# Fitting a helical minibinder to QslA

The surface this binder covered was a largely hydrophobic stretch of helices and adjoining loops, with tryptophans and leucines lying beside a few charged side chains. It belonged to a LasR-specific antiactivator QslA domain-containing protein. All structures and binding outcomes here were predicted by computation, not measured in experiments.

Target sequence: MDQNYISIPAADGCPSLLTPWGNEFASMIERGVQCAQAWLDTSNEIPLWWELAQARKTFPVGDCQDAFEAGFLLRIQQRLSSVSPSPNQS

Starting binder, 87 residues: MSEKEKEKMAKLVVRILKNFFRKQFEKIKKGDFSKEEKLEGVEWNKKDLKFFSNLWIAQYGLDKYAKEIEKILNDFYKESKKEIENN

Modelled complex:
Amino acid sequence: MDQNYISIPAADGCPSLLTPWGNEFASMIERGVQCAQAWLDTSNEIPLWWELAQARKTFPVGDCQDAFEAGFLLRIQQRLSSVSPSPNQS
Amino acid sequence: MSEKEKEKMAKLVVRILKNFFRKQFEKIKKGDFSKEEKLEGVEWNKKDLKFFSNLWIAQYGLDKYAKEIEKILNDFYKESKKEIENN
């Protein structure tokens, strides 16, 4: 099925990642990525759960919150992937 | 990926996620949160663990290992929850 899903940008030496969201949610995805990046840049004692839960409260329940969360978690996944070696490439 | 490489990746996924979420769990324990808030945080950690594990299972073709991965991460969740409930 052909759809134009949006991607989050490459980061931490990891490639861009596709999201299950179309262009109408691009701003929500970007906000999620930016929020995660800010949290990652801050050495603090705020757990991931608290940061994500507080940040998503500003958006309507449903697709907006889910898109924000997807952008946030995918950016975190890029950081987690960067600390483990990729499998050998062919 | 070879089957041997997939097995190594499955173990790596578990190691990375447990290490990261153990750190998040320590922040929950140390934070100025009520017991109810700490339990909520542990439930969110469970949900986020599932999000990451499902994504990596699909990305690396780890379907054969999915049940084992899920069991190990669910055991981690249960241990975390029990620790909060017992305090």
């Amino acid at each position: 099925m052909d759809q134009n899903y949006i991607s989050i940008p490459a980061a931490d030496g990891c490639p861009s990642l596709l999201t299950p969201w179309g262009n109408e949610f691009a701003s929500m995805i970007e906000r999620g990525v930016q929020c995660a990046q800010a949290w990652l840049d801050t050495s603090n004692e705020i757990p991931l759960w608290w940061e994500l839960a507080q940040a998503r409260k500003t958006f309507p329940v449903g697709d907006c919150q889910d898109a924000f969360e997807a952008g946030f978690l995918l950016r975190i996944q890029q950081r987690l992937s960067s600390v483990s070696p990729s499998p050998n490439q062919s | 990926m070879s089957e041997k490489e997939k097995e190594k990746m499955a173990k790596l996924v578990v190691r990375i996620l447990k290490n990261f979420f153990r750190k998040q769990f320590e922040k929950i324990k140390k934070g100025d949160f009520s017991k109810e808030e700490k339990l909520e945080g542990v439930e969110w950690n469970k949900k986020d663990l599932k999000f990451f594990s499902n994504l990596w299972i699909a990305q690396y073709g780890l379907d054969k290992y999915a049940k084992e991965i899920e069991k190990i991460l669910n055991d981690f969740y249960k241990e975390s929850k029990k620790e909060i409930e017992n305090n």

The binder met the target with two helices and the loop between them. Each round tested one edit against the baseline, the best design up to that point.

## The first helix and its neighbours

In round 1, K27S on the binder's first helix sent predicted binding far below the baseline. Lys27 had rested against target Glu45 and Pro47, whereas the serine variant could not be placed reliably on the target. Serine may have been too short to reach that loop.

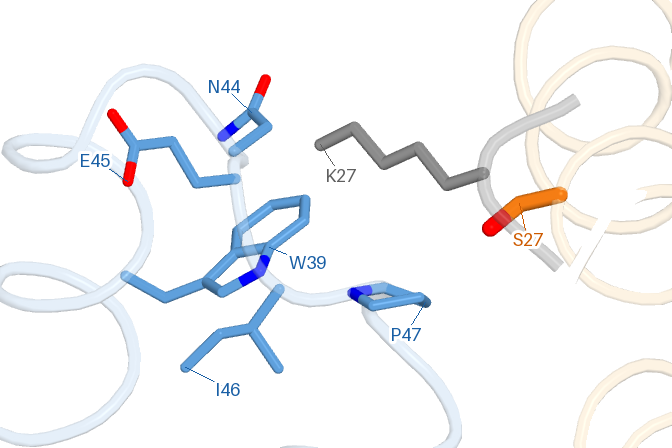
K27S near target Glu45 and Pro47, with the old side chain in gray, the new one in orange and target residues in blue. Each close-up shows one of several predicted models, with close polar atoms joined by dashes; the discussion ignores those that don't recur across predictions.

Round 2 tried F21L, which was predicted to worsen binding greatly. Binder Phe21 had touched target Leu48, and no dependable complex emerged with leucine. Both side chains are hydrophobic, so the ring's size or shape probably mattered.

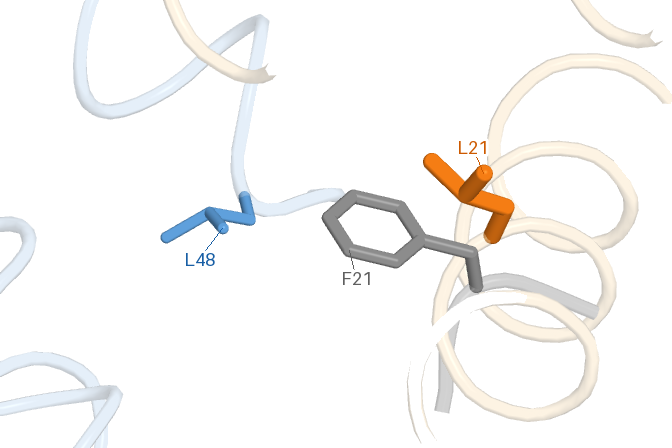
F21L beside target Leu48.

With F33Q in round 3, the binder was expected to hold far more loosely. From the connecting loop, Phe33 had covered target Pro47, Trp49 and Trp50. Polar glutamine was plausibly a poor partner for those rings, though the variant's position was too uncertain to tell.

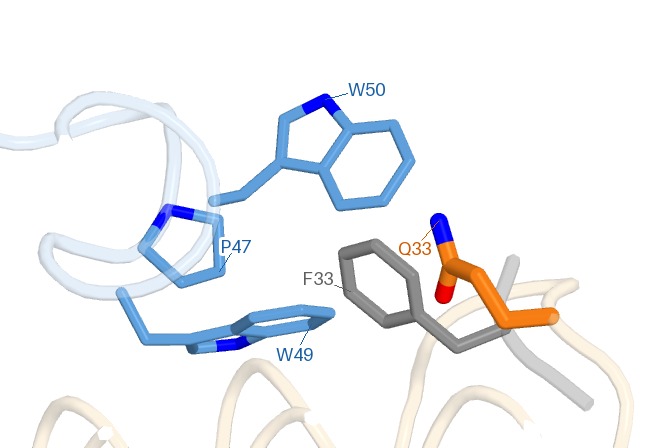
F33Q with target Pro47, Trp49 and Trp50.

Round 4 put Q24F on the first helix, and modelled binding fell steeply. Gln24 had contacted target Trp39 and Leu48 and made a hydrogen bond to the latter's backbone. Phenylalanine cannot form that bond, which may explain why no convincing arrangement was found.

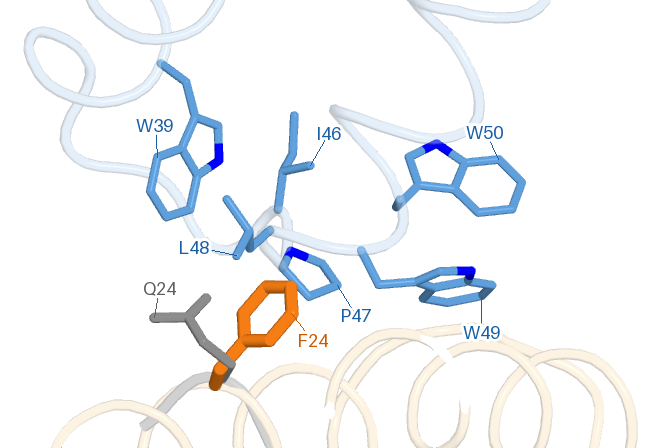
Q24F laid onto the earlier design's pose, near target Trp39, Pro47 and Leu48.

Round 5 brought E5I, which left predicted binding about the same. Near the start of the first helix, Glu5 had only grazed target Asn88, while isoleucine leaned on target Pro87. This contact with the target's tail brought no evident benefit, and the edit was dropped.

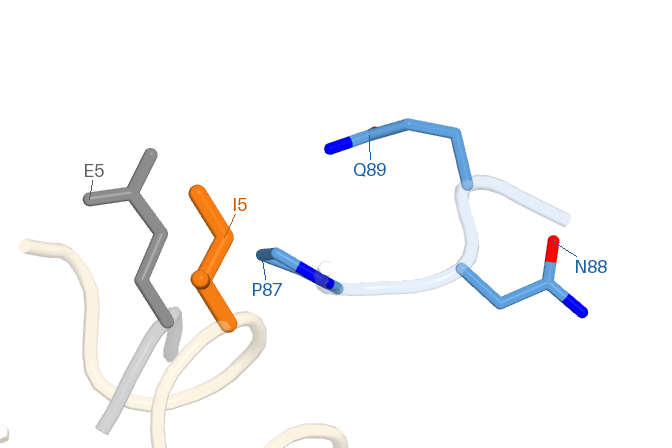
E5I near target Pro87, Asn88 and Gln89.

Once Q24I was made in round 6, the binder was predicted to bind far more weakly. Its placement became uncertain, as it had with phenylalanine. Two differently shaped hydrophobic replacements had now failed, suggesting that Gln24's hydrogen bond to the target backbone mattered.

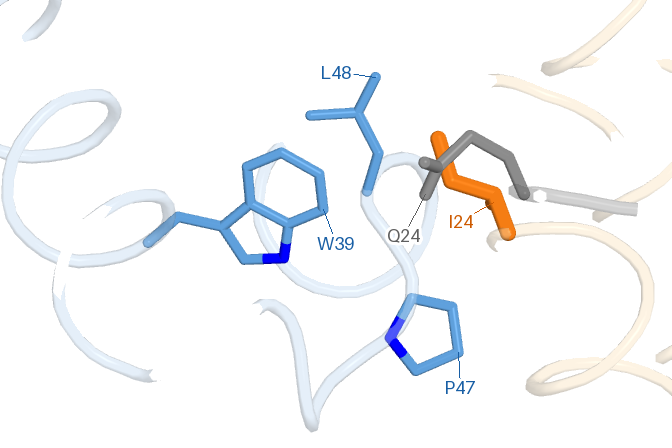
Q24I with target Trp39, Pro47 and Leu48.

In round 7, K38R on the second helix kept computed binding level with the baseline. Neither lysine nor arginine made lasting contact with the target, and this swap of one positive charge for another was not retained.

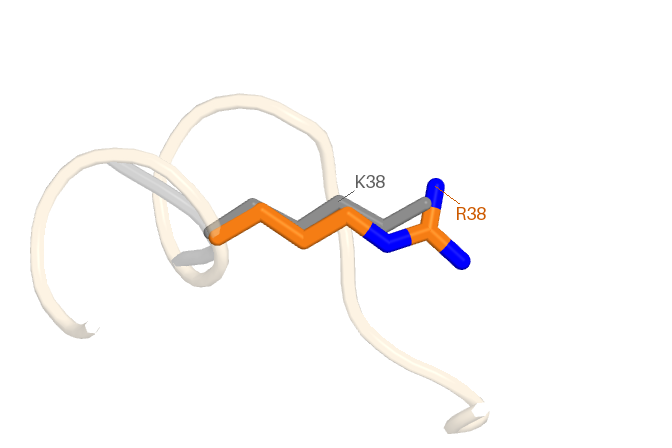
K38R, with no target residue close enough to be drawn.

Round 8 tested K27I, which worsened predicted binding. Isoleucine kept the contact with target Pro47 but lost the one with Glu45. A long, positively charged lysine probably suited that acidic neighbour better in this design.

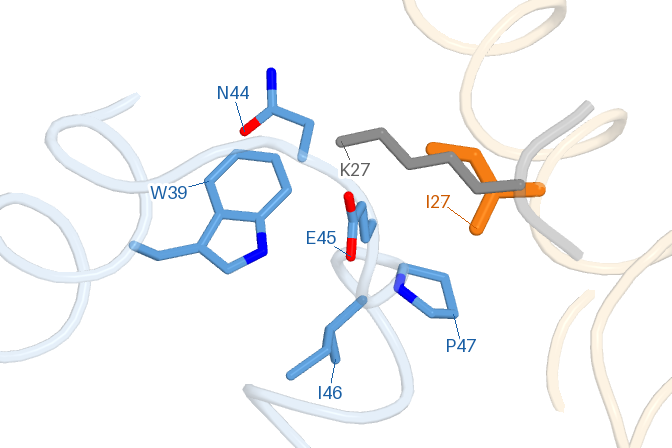
K27I beside target Glu45, Ile46 and Pro47.

With F20D in round 9, the modelled grip became far weaker. Phe20, on the first helix, had nestled among target Trp39, Leu48, Ile76 and Leu80. The aspartate variant had no trustworthy bound position, likely because burying a charge among oily side chains is costly. The starting design remained the baseline.

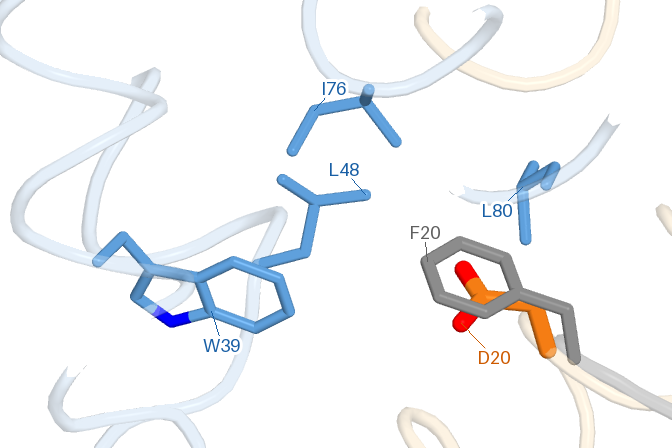
F20D among target Trp39, Leu48, Ile76 and Leu80.

## Around the target's Trp49

In round 10, D48F on the second helix lifted predicted binding far above the baseline. Asp48 had touched target Leu73 while sitting near another negative charge, target Glu69. Phenylalanine instead met target Leu48, Trp49, Leu52 and Leu73. The edit probably relieved repulsion while supplying a better match for a hydrophobic patch, and this design became the baseline.

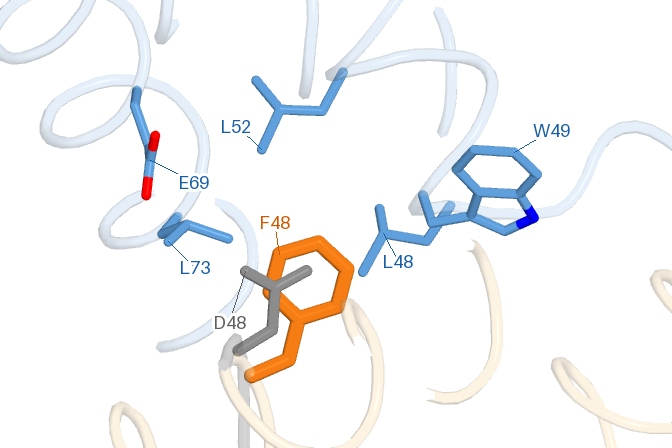
D48F with target Leu48, Trp49, Leu52, Glu69 and Leu73.

Round 11 tried F33V, which left expected binding essentially alone and was not kept. Valine gave up the ring's contacts with target Pro47, Trp49 and Trp50, while binder Leu12 picked up target Pro85 and binder Trp44 reached target Leu52. The contrast with F33Q could have reflected either valine's chemistry or the new baseline.

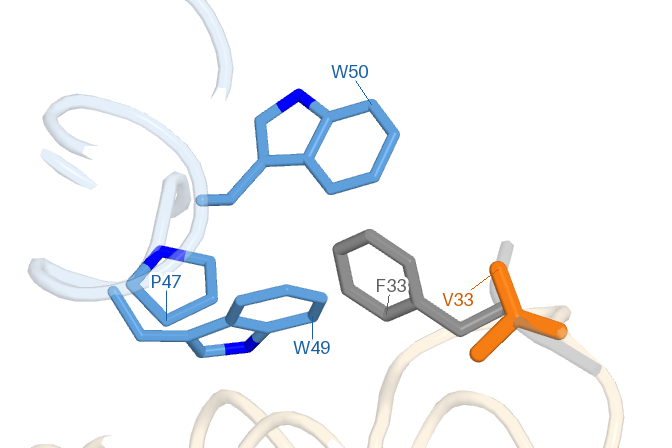
F33V near target Pro47, Trp49 and Trp50.

With F33I in round 12, the binder was predicted to bind as before, so Phe33 stayed. Isoleucine merely brushed target Trp49, and binder Trp44 again reached target Leu52. With Phe48 present, the binder apparently did not need an aromatic ring in its loop.

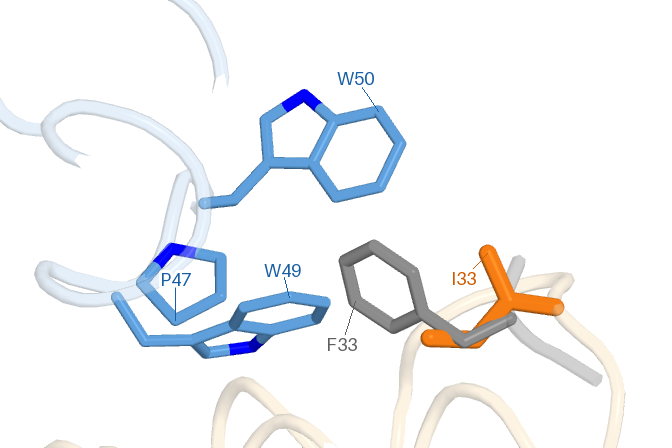
F33I beside target Pro47, Trp49 and Trp50.

Round 13 repeated K27I on the new baseline, and computed binding was flat. This time isoleucine touched both target Glu45 and Pro47. Elsewhere, binder Phe20 and Gln24 lost their packing against target Ile76 and Leu48, respectively, and binder Lys30 lost a salt bridge to target Glu45. D48F may have cushioned a previously harmful edit, but Lys27 was retained.

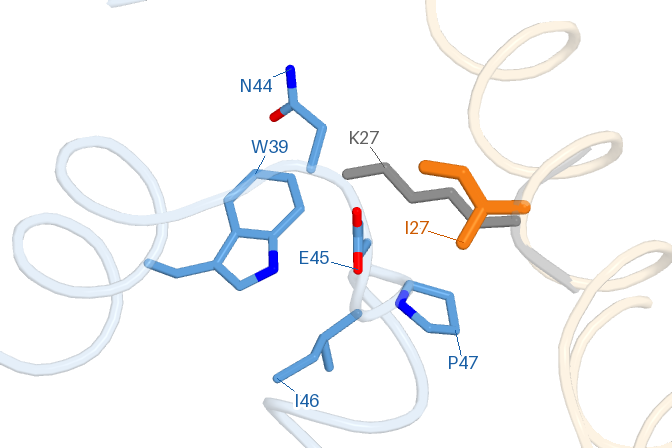
K27I with target Trp39, Glu45 and Pro47.

Round 14 tested W44D, which barely moved predicted binding and was set aside. On the second helix, Trp44 had contacted target Trp49 and Arg56, and aspartate kept only Trp49. New contacts from binder Ile16 to target Ser84 and binder Glu37 to target Trp49 may have compensated.

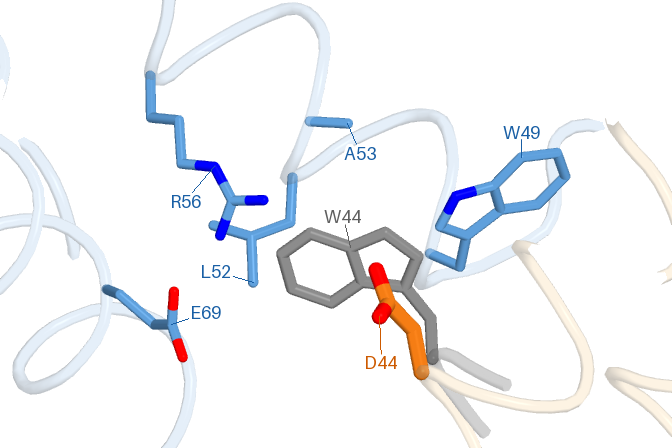
W44D near target Trp49, Arg56 and Glu69.

Once F48L was made in round 15, the binder was expected to hold about as well as the baseline. Of the ring's partners, leucine kept only target Leu73, while the first helix gained contacts toward the target's tail and lost others at target Leu48 and Ile76. This suggested that the gain from D48F owed more to replacing aspartate with something hydrophobic than to the ring's wider reach. Phe48 stayed.

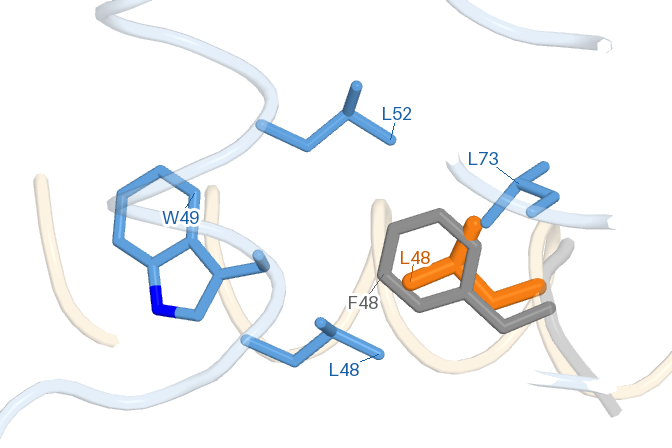
The binder's F48L among target Leu48, Trp49, Leu52 and Leu73.

## Along the target helix bearing Gln77

In round 16, W56F on the second helix raised predicted binding, giving a new baseline. Phenylalanine lay against target Gln77, Leu80 and Ser81 as tryptophan had, but without the hydrogen bond to Ser81. Binder Leu12 gained target Pro85, and binder Lys30 lost its salt bridge to target Glu45. The smaller ring may have fitted more easily, though the contacts did not clearly explain the improvement.

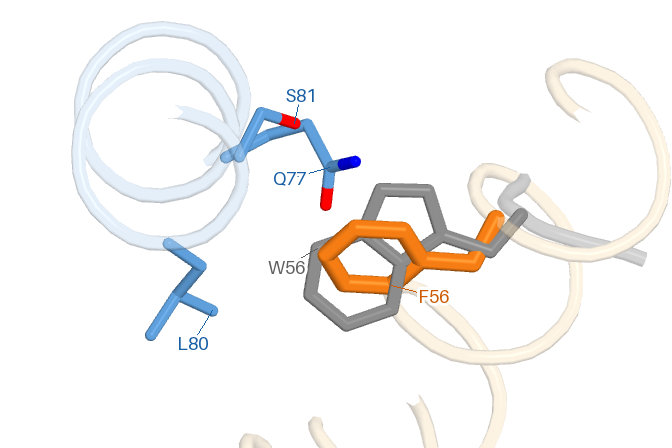
W56F beside target Gln77, Leu80 and Ser81.

Round 17 tried F52D, which weakened modelled binding and was rejected. Phe52, also on the second helix, had spanned target Leu73, Ile76, Gln77 and Leu80, but aspartate reached only Leu80. A short, charged side chain probably covered this mostly nonpolar face poorly.

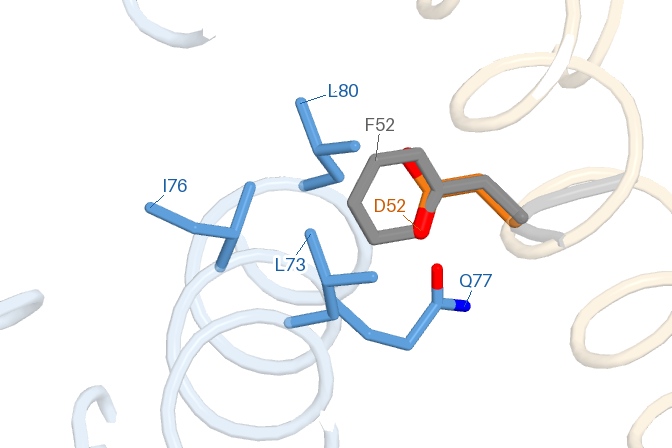
F52D with target Leu73, Ile76, Gln77 and Leu80.

## The interface as a whole

The best design carried D48F/W56F. It was predicted to bind far better than the start, with a confidently modelled interface.

Final sequence: MSEKEKEKMAKLVVRILKNFFRKQFEKIKKGDFSKEEKLEGVEWNKKFLKFFSNLFIAQYGLDKYAKEIEKILNDFYKESKKEIENN

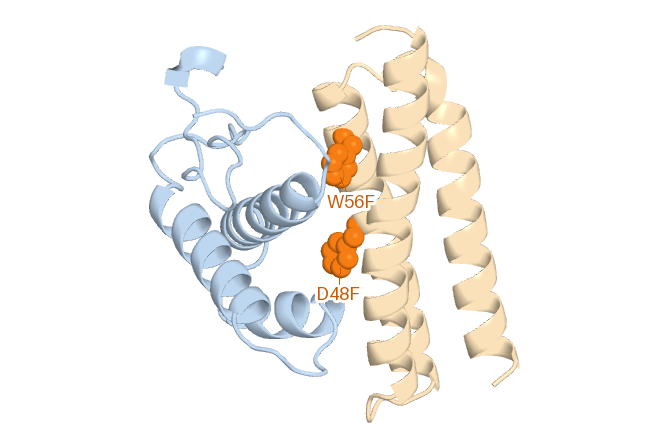
The final complex, with the target in pale blue, the binder in pale orange and the side chains changed by D48F/W56F as orange spheres.

The predictions favored a hydrophobic core on the binder: phenylalanine at 20, 21 and 52, phenylalanine or leucine at 48, and phenylalanine over tryptophan at 56. Together these covered the target from Trp39 and Leu48 across to Leu73 and Leu80. Beside them, the models preferred glutamine at binder position 24, where it could hydrogen-bond to the target backbone.

Binder Lys27 and Phe33 were sensitive in the starting design but accepted the hydrophobic replacements tried after D48F. Positions 5, 38 and 44 each tolerated the one edit tested. The changes to avoid, according to the predictions, were aspartate at 20, 48 or 52, a hydrophobic residue at 24 and, at least in the starting design, leucine at 21, serine or isoleucine at 27 and glutamine at 33.